# A minibinder interface with an actinomycete anti-sigma factor antagonist

Target, an anti-sigma factor antagonist from Actinomycetes: MGEPPHGEPGSQGLDIRRHEADGILVVTVAGEIDADTAPLLKSAVTRAIEDTPRGDRVLDLTAVTFLDSAGLAALVDATERAEERREALRIVVDANRPVIRPIEVTGLDDVLRLYHSVDDALDDTG

Starting minibinder, 93 residues: HEGRLRAMLEEARKHRGDPHLYRVLILRALIVFIKDKIEDGVARLERGEARTPAERAETEEDIAIAKRLLRQFIPELEQAERELAEARRRNGQ

The predicted pose of the binder on its target:
């Protein structure tokens, strides 16, 4: 029984990968974020923050197909953990309605740092 | 209402060292905002501010999404409040 490969294998319906762009860690998420998978998202973002203690991080949700209350809570927690370290978690949603609608309805569009593209998020790193 | 959510989340940050309290404060802030959004949407429909059928349908859909999320967040808050009370009993608080 081997160790999992680099990059967390997704649980059923969630795929999480990480890569570096312009010296910034980018965590890319695909699939459904719900009560079963939100702990995986939270763990992955927490590790990304802890593994790279300097600078901002980008969380790319453009391939997420579903987001419920558990996912919203995880996004708030991750944003607040980054803010605690005086860093930013930049969240890329583009025109992804399954993510944008729950965020807007809860008012979190005024709280989360939302971007249309990874390039836009990287340009705002400072 | 939007400035209120930001203020409530900023207050929660002051309590990051108490993870049970922190979680309760975050959930309370979200629930308060969602309730305000529902009230504003209902008032918007009652005042005729959604002037086209498409605008009314969008407002009604936003209310429905907000109500669904509220139903999910309320039991999460109740559980978080129980866990906080339990933690305080163990710590003599």
């Amino acid at each position: 029984m081997g160790e999992p490969p680099h990059g967390e294998p997704g649980s059923q319906g969630l795929d999480i990968r990480r890569h570096e762009a312009d010296g910034i860690l980018v965590v890319t998420v695909a699939g459904e974020i719900d009560a079963d998978t939100a702990p995986l998202l939270k763990s992955a973002v927490t590790r990304a923050i802890e593994d790279t203690p300097r600078g901002d991080r980008v969380l790319d949700l453009t391939a997420v197909t579903f987001l419920d209350s558990a996912g919203l809570a995880a996004l708030v927690d991750a944003t607040e953990r980054a803010e605690e370290r005086r860093e930013a978690l930049r969240i890329v949603v583009d025109a992804n309605r399954p993510v944008i609608r729950p965020i807007e309805v809860t008012g979190l569009d005024d709280v989360l740092r939302l971007y249309h593209s990874v390039d836009d998020a990287l340009d705002d790193t400072g | 209402h939007e400035g209120r959510l930001r203020a409530m989340l900023e207050e929660a940050r002051k309590h990051r060292g108490d993870p049970h309290l922190y979680r309760v404060l975050i959930l309370r802030a979200l629930i308060v905002f969602i309730k305000d959004k529902i009230e504003d949407g209902v008032a918007r429909l009652e005042r005729g501010e959604a002037r086209t059928p498409a605008e009314r349908a969008e407002t009604e859909e936003d209310i429905a999404i907000a109500k669904r999320l509220l139903r999910q967040f309320i039991p999460e808050l109740e559980q978080a409040e129980r866990e906080l009370a339990e933690a305080r009993r163990r710590n003599g608080q």

The site is mostly helical. Its largely nonpolar centre includes target Leu72, Pro102, Val105, Thr106, Leu108 and Val111. Around it lie target Ser69, Arg101 and an acidic rim that includes Glu80, Glu84 and Asp110. Binder helix 1 follows that rim, helix 2 crosses target Thr106 to Leu108, and helix 3 runs from target Arg101 to Ser69. All structures and binding effects here are computed predictions, not experimental results.

## The Thr106 patch and the Asp110 edge

The first variant combines F33G in helix 2 with I65L in helix 3, and predicted binding is greatly improved. Binder Phe33 lies against target Thr106 and Gly107, whereas Gly33 only grazes Thr106. Binder Leu65 keeps the isoleucine's contacts with target Arg101 and Val105. Target Gly107 now meets binder Lys37 and loses binder Leu5. Removing the ring may let helix 2 settle more comfortably, though neither replacement is tested alone. Both enter the baseline, the best design so far, from which each new variant is made.

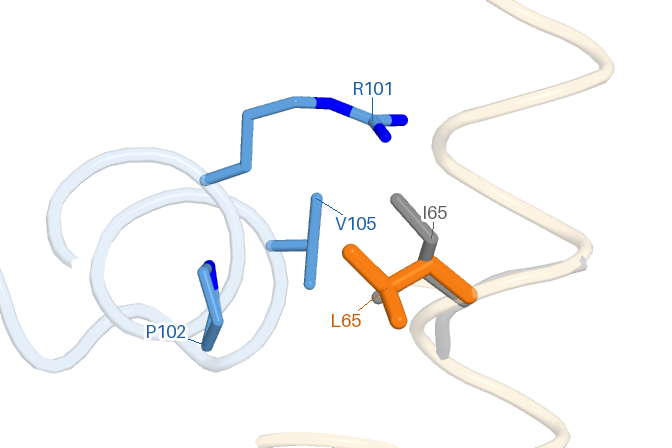
I65L beside target Arg101, Pro102 and Val105, with the old side chain gray, the new one orange and target residues blue. Throughout, dashed lines are the polar contacts of just the one model drawn; the text follows the consensus of the predictions, so the two can differ.

I34Y with L69R is expected to hurt severely. In the baseline, binder Ile34 rests on target Thr106, and binder Leu69 sits among target Asp68, Leu72, Pro102 and Thr106. The variant cannot be placed reliably, so its contacts are unknown. A bulky ring and a charge in this close-fitting area are plausible causes. The baseline stands.

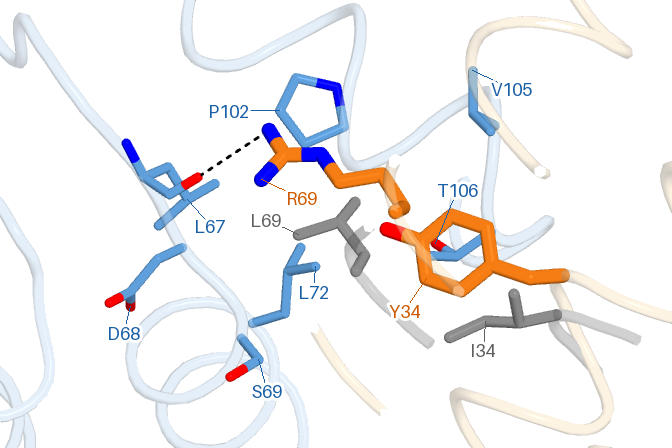
L69R and I34Y with target Leu67, Asp68, Ser69, Leu72, Pro102, Val105 and Thr106.

R6Q and E61M leave predicted binding essentially unchanged. Binder Gln6 preserves the arginine's hydrogen bond to the backbone of target Asp110, an interaction that needs no charge. Binder Met61 gives up only a glancing contact with target Arg101. Neither replacement is kept.

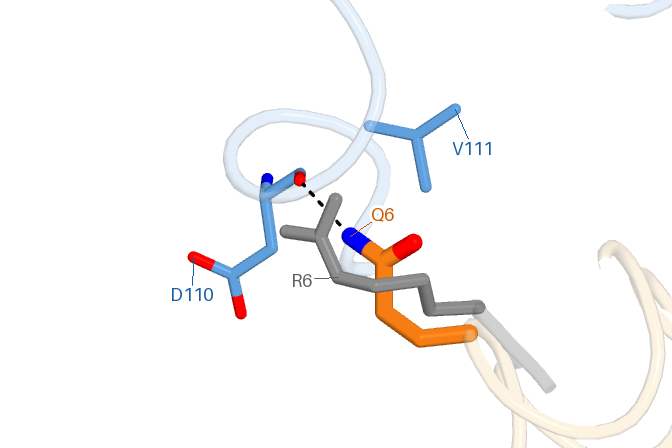
R6Q beside target Asp110 and Val111.

## Around target Ser69 and Pro102

With I34T and E76M, predicted binding is improved. Binder Thr34 stays against target Thr106. In helix 3, Glu76 hydrogen-bonds to target Ser69, while Met76 instead lies across Ser69 and Ala70. Binder Leu69 also gains a backbone hydrogen bond to target Ser69, and binder Leu5 and Gln72 reach target Leu108 and Asp68, respectively. Methionine may cover this surface without the cost of stripping water from a carboxylate, but the credit cannot be divided. Both replacements join the baseline.

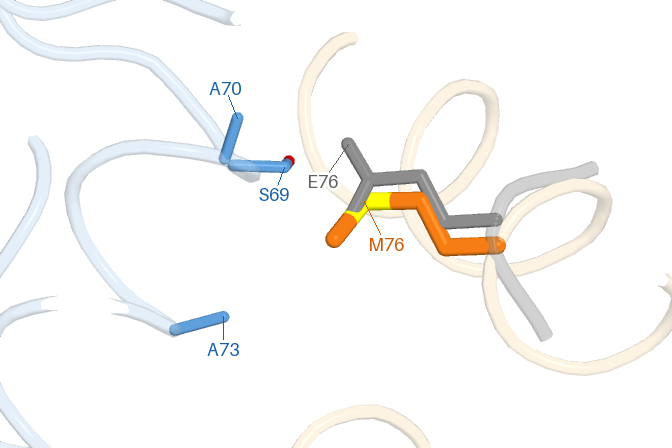
E76M beside target Ser69, Ala70 and Ala73.

Pairing L27V with M76D sharply reduces predicted binding. Binder Val27 loses the leucine's faint contact with target Ala73. Binder Asp76 hydrogen-bonds to target Ser69 but no longer covers Ser69 and Ala70, and binder Leu69 loses its backbone hydrogen bond and its contact with target Thr106. This suggests that nonpolar coverage at binder position 76 is worth more than an acid's hydrogen bond. The variant is dropped.

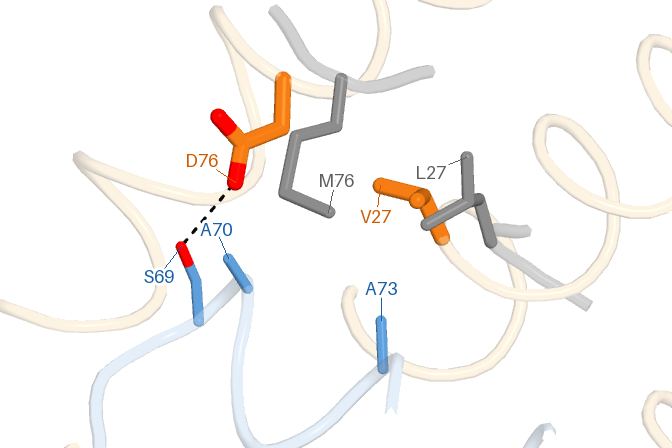
M76D and L27V with target Ser69, Ala70 and Ala73.

T34I plus L69M is expected to hurt. Binder Ile34 still meets target Thr106, and binder Met69 retains all the leucine's partners, so the local contacts do not explain the decline. Elsewhere, binder Leu5, Ile26 and Leu30 part from target Leu108, Val76 and Ala73, respectively, which may reflect a looser overall fit. The baseline keeps Thr34 and Leu69.

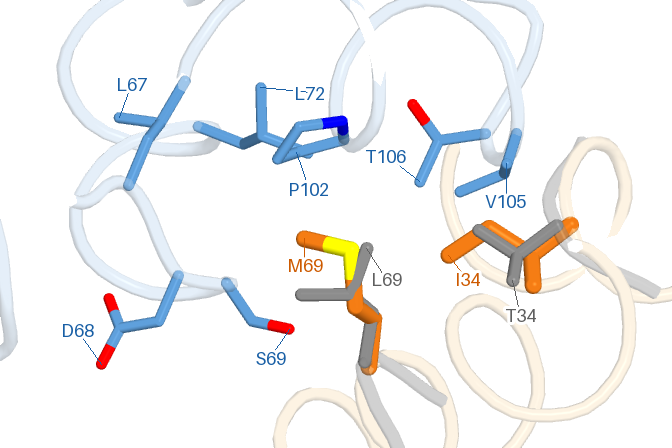
L69M and T34I with target Leu67, Asp68, Ser69, Leu72, Pro102, Val105 and Thr106.

When L30Q accompanies L69G, predicted binding is greatly reduced. Binder Gln30 holds on to target Leu108 but loses Ala73. Binder Leu69 spans target Asp68, Ser69, Leu72, Pro102 and Thr106, whereas glycine merely brushes Ser69. The binder shifts, rearranging the contacts of helix 1 around target Asp110. Loss of nonpolar bulk at the centre is the likely cause, and neither replacement is retained.

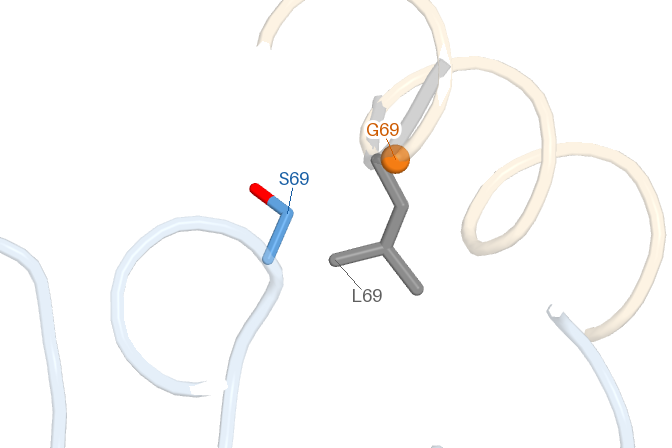
L69G near target Ser69, with the old binder laid onto the new pose.

R6L and L65F make little difference to predicted binding. Binder Leu6 loses the hydrogen bond to the backbone of target Asp110 and only skims Asp110 and Val111. Binder Phe65 meets target Arg101, Pro102 and Val105 just as leucine does, so this position appears to have room for a ring. The baseline stays as it is.

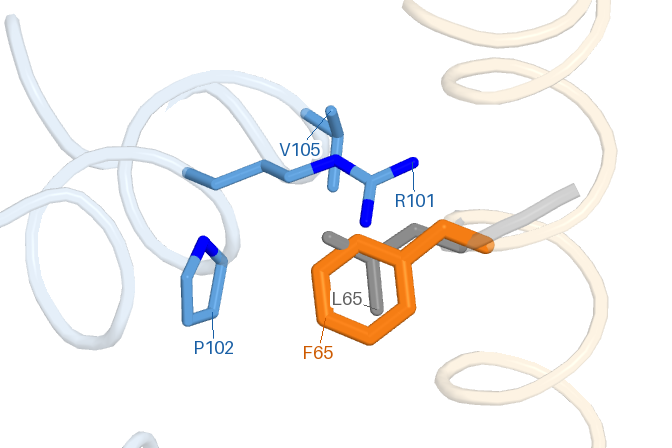
L65F beside target Arg101, Pro102 and Val105.

## Helix 1 and the acidic rim

For R13A with A64R, predicted binding is about the same. Binder Arg13 forms salt bridges with target Glu80 and Glu83, while alanine scarcely reaches Glu80. Binder position 64 has no lasting target contact in either form. The bridges may add little because water competes well for exposed charges. Neither replacement carries forward.

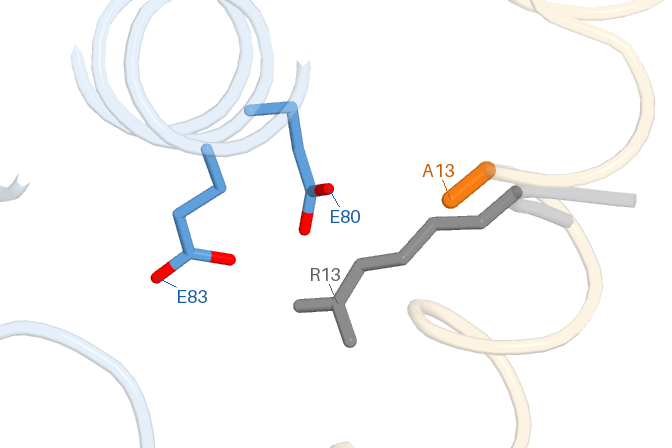
R13A beside target Glu80 and Glu83.

L5V together with A66E is expected to hurt badly. Binder Leu5 nestles against target Gly107, Leu108 and Val111, but the shorter valine only grazes the last two. In helix 3, Glu66 keeps the alanine's contact with target Val105, placing a charge against a nonpolar side chain. Binder Leu65 also loses target Pro102. Either poorer packing or the misplaced charge could be responsible, and the variant is set aside.

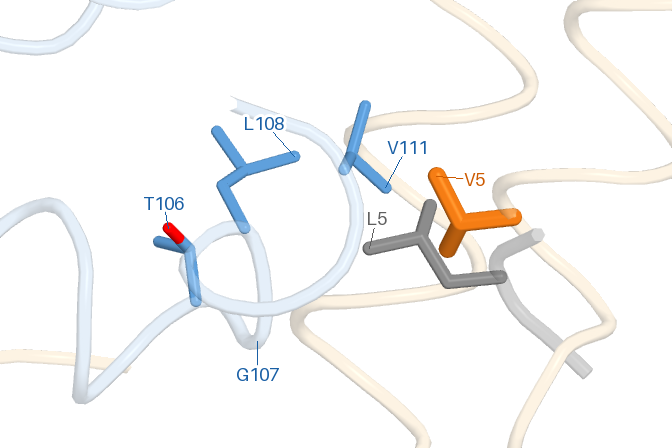
L5V with target Thr106, Gly107, Leu108 and Val111.

Combining E2R with R13A leaves predicted binding roughly level. Binder Glu2, in the N-terminal loop, sits against the like-charged target Asp110, while Arg2 finds no stable partner. Binder Ala13 again gives up the salt bridges. Relief of repulsion could offset that loss, or both effects may simply be small. The baseline is retained.

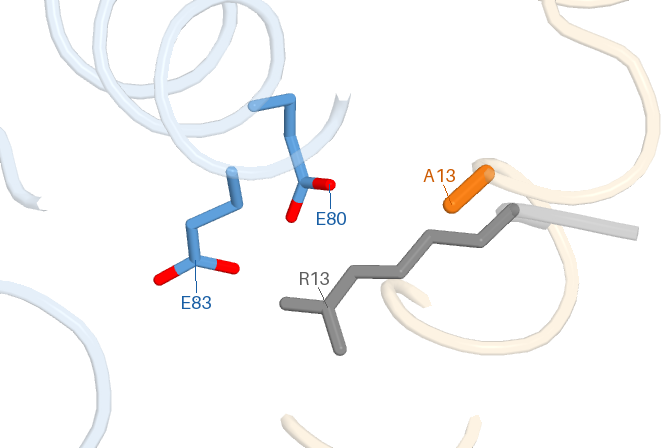
R13A with target Glu80 and Glu83.

R13A and R44I have no appreciable effect on predicted binding. The bridges to target Glu80 and Glu83 disappear as before, and position 44 in helix 2 does not engage the target as arginine or isoleucine. The variant is not adopted, but it adds evidence that binder Arg13 is dispensable.

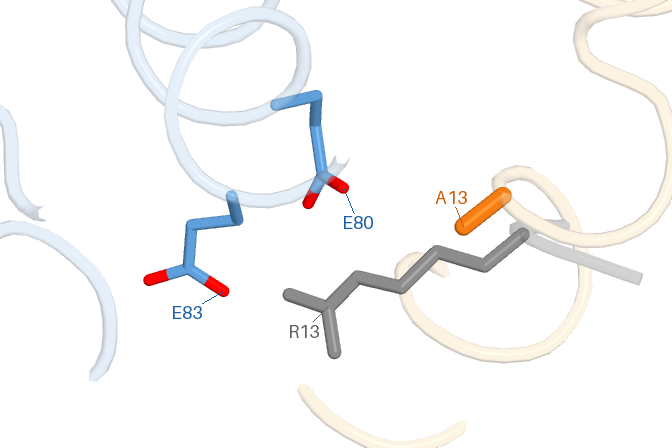
Target Glu80 and Glu83 alongside the binder's R13A replacement.

With R6M and R16N, predicted binding is effectively unchanged. Binder Met6 stays on target Val111 but cannot donate a side-chain hydrogen bond to the Asp110 backbone. In the loop after helix 1, Asn16 still touches target Glu84 but loses the arginine's salt bridge and hydrogen bond to Glu80. These polar rim contacts also seem to contribute little. Neither replacement is kept.

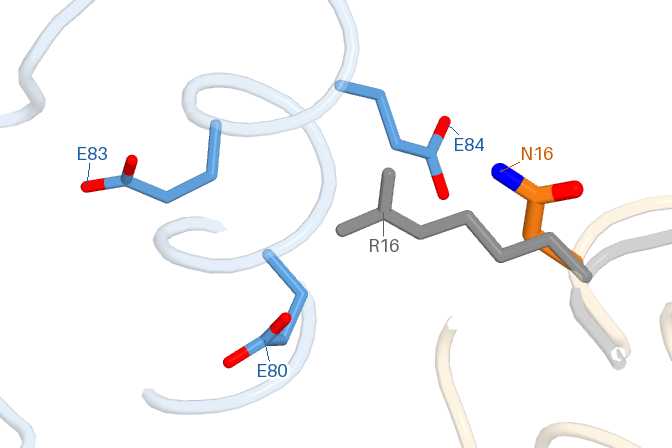
R16N beside target Glu80, Glu83 and Glu84.

## The nonpolar face and its surroundings

L9F paired with M76F is expected neither to help nor to hurt. Binder Phe9 keeps target Val111 and adds target Val76, while binder Phe76 covers target Ser69 and Ala70 as methionine does. Binder Ile26 and Leu30 lose target Val76 and Ala73, respectively. Both rings appear to fit, perhaps trading new contacts for old ones, and the baseline stands.

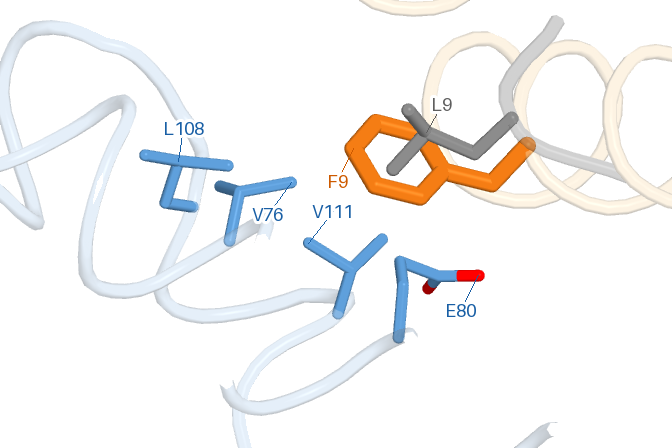
L9F with target Val76, Glu80, Leu108 and Val111.

G33Y and L69N reduce predicted binding by a large margin. No dependable bound arrangement emerges, so any explanation rests on the baseline's contacts. Tyrosine adds bulk where binder Gly33 skims target Thr106, and asparagine puts a polar amide where binder Leu69 meets target Leu72 and Pro102. Either could disrupt the centre, and both are discarded.

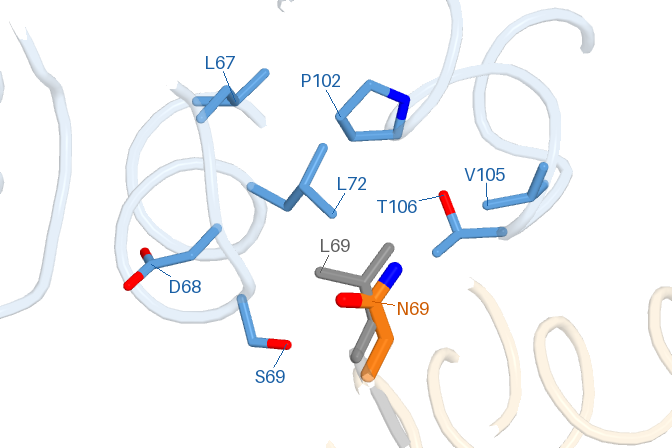
L69N laid onto the earlier design's pose, with target Leu67, Asp68, Ser69, Leu72, Pro102, Val105 and Thr106.

With R13A and R68I, predicted binding holds about steady. Binder Ala13 keeps only a trace of contact with target Glu80. Binder position 68, although next to Leu69 in helix 3, makes no consistent target contact before or after. The variant is not carried forward.

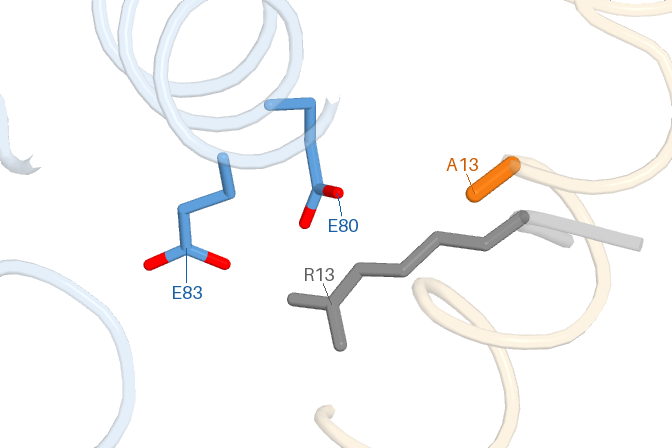
R13A near target Glu80 and Glu83.

H15A in helix 1 and E78R in helix 3 leave predicted binding much as it is. Neither position engages the target with its old or new side chain, which probably explains the indifference. The baseline remains.

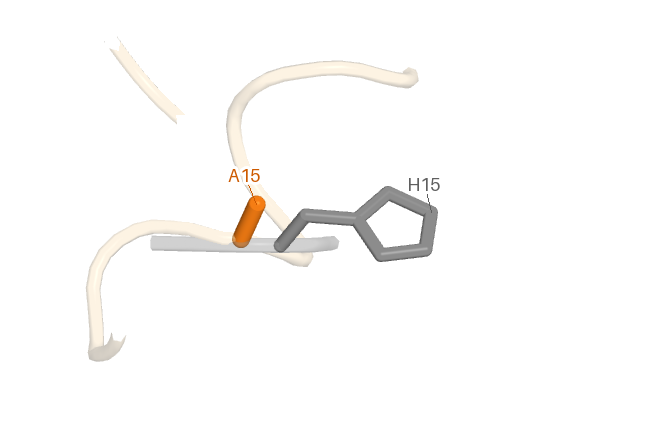
H15A, with no target residue close enough to be drawn.

R6K combined with L9G is expected to hurt. Binder Lys6 only brushes target Asp110, losing the arginine's hydrogen bond and its contact with Val111. Binder Gly9 also loses target Val111, and binder Leu5 parts from target Leu108. Because other replacements at binder position 6 are tolerated, glycine is the likelier cause: it removes a nonpolar side chain and tends to destabilize helices. The effects are not separated, and neither replacement is kept.

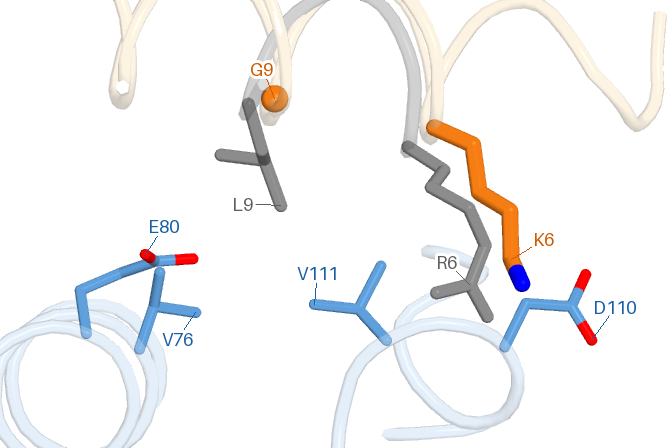
R6K and L9G with target Val76, Glu80, Asp110 and Val111.

## The interface as a whole

The best design overall carries F33G, I34T, I65L and E76M. Its predicted binding is greatly improved over the start, and its interface is modelled with confidence.

Final sequence: HEGRLRAMLEEARKHRGDPHLYRVLILRALIVGTKDKIEDGVARLERGEARTPAERAETEEDIALAKRLLRQFIPMLEQAERELAEARRRNGQ

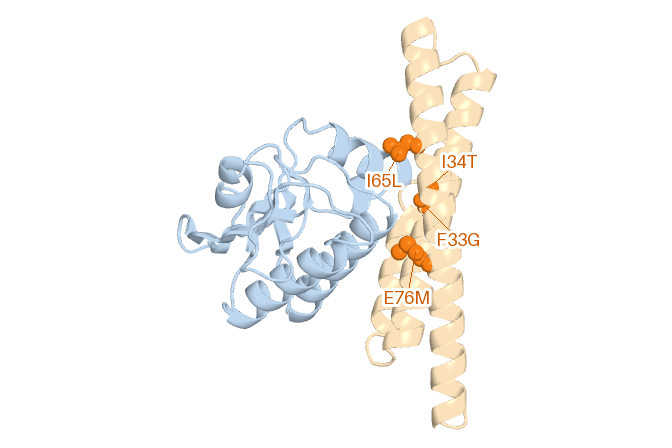
The whole final complex, with the target pale blue, the binder pale orange and the side chains that differ from the start as orange spheres.

The predictions favor a close, uncharged fit across the target's centre, although the paired replacements make each single-position preference an inference. On helix 3, they favor Leu69 among target Leu72, Pro102 and Thr106. Every variant that replaces it fares worse, even with methionine. Binder position 76 suits methionine or phenylalanine over target Ser69 and Ala70, while position 65 accepts leucine or phenylalanine, with a small Ala66 beside it on target Val105. Binder Asp62, Gln72 and Phe73 also contact the target, but are not varied.

On helix 2, the favored combination is a nonpolar Leu30, a tiny Gly33 and a compact Thr34. On helix 1, it is Leu5 and a sizeable nonpolar residue at position 9, both against target Val111. Binder Arg6, Arg13 and Arg16 can each be replaced with little predicted effect, despite their polar contacts on the acidic rim.

The predictions argue against acids at binder positions 66 and 76, aromatic bulk at 33 and 34, shortened side chains at 5 and 9, a polar residue at 30, and a charge, an amide or glycine at 69.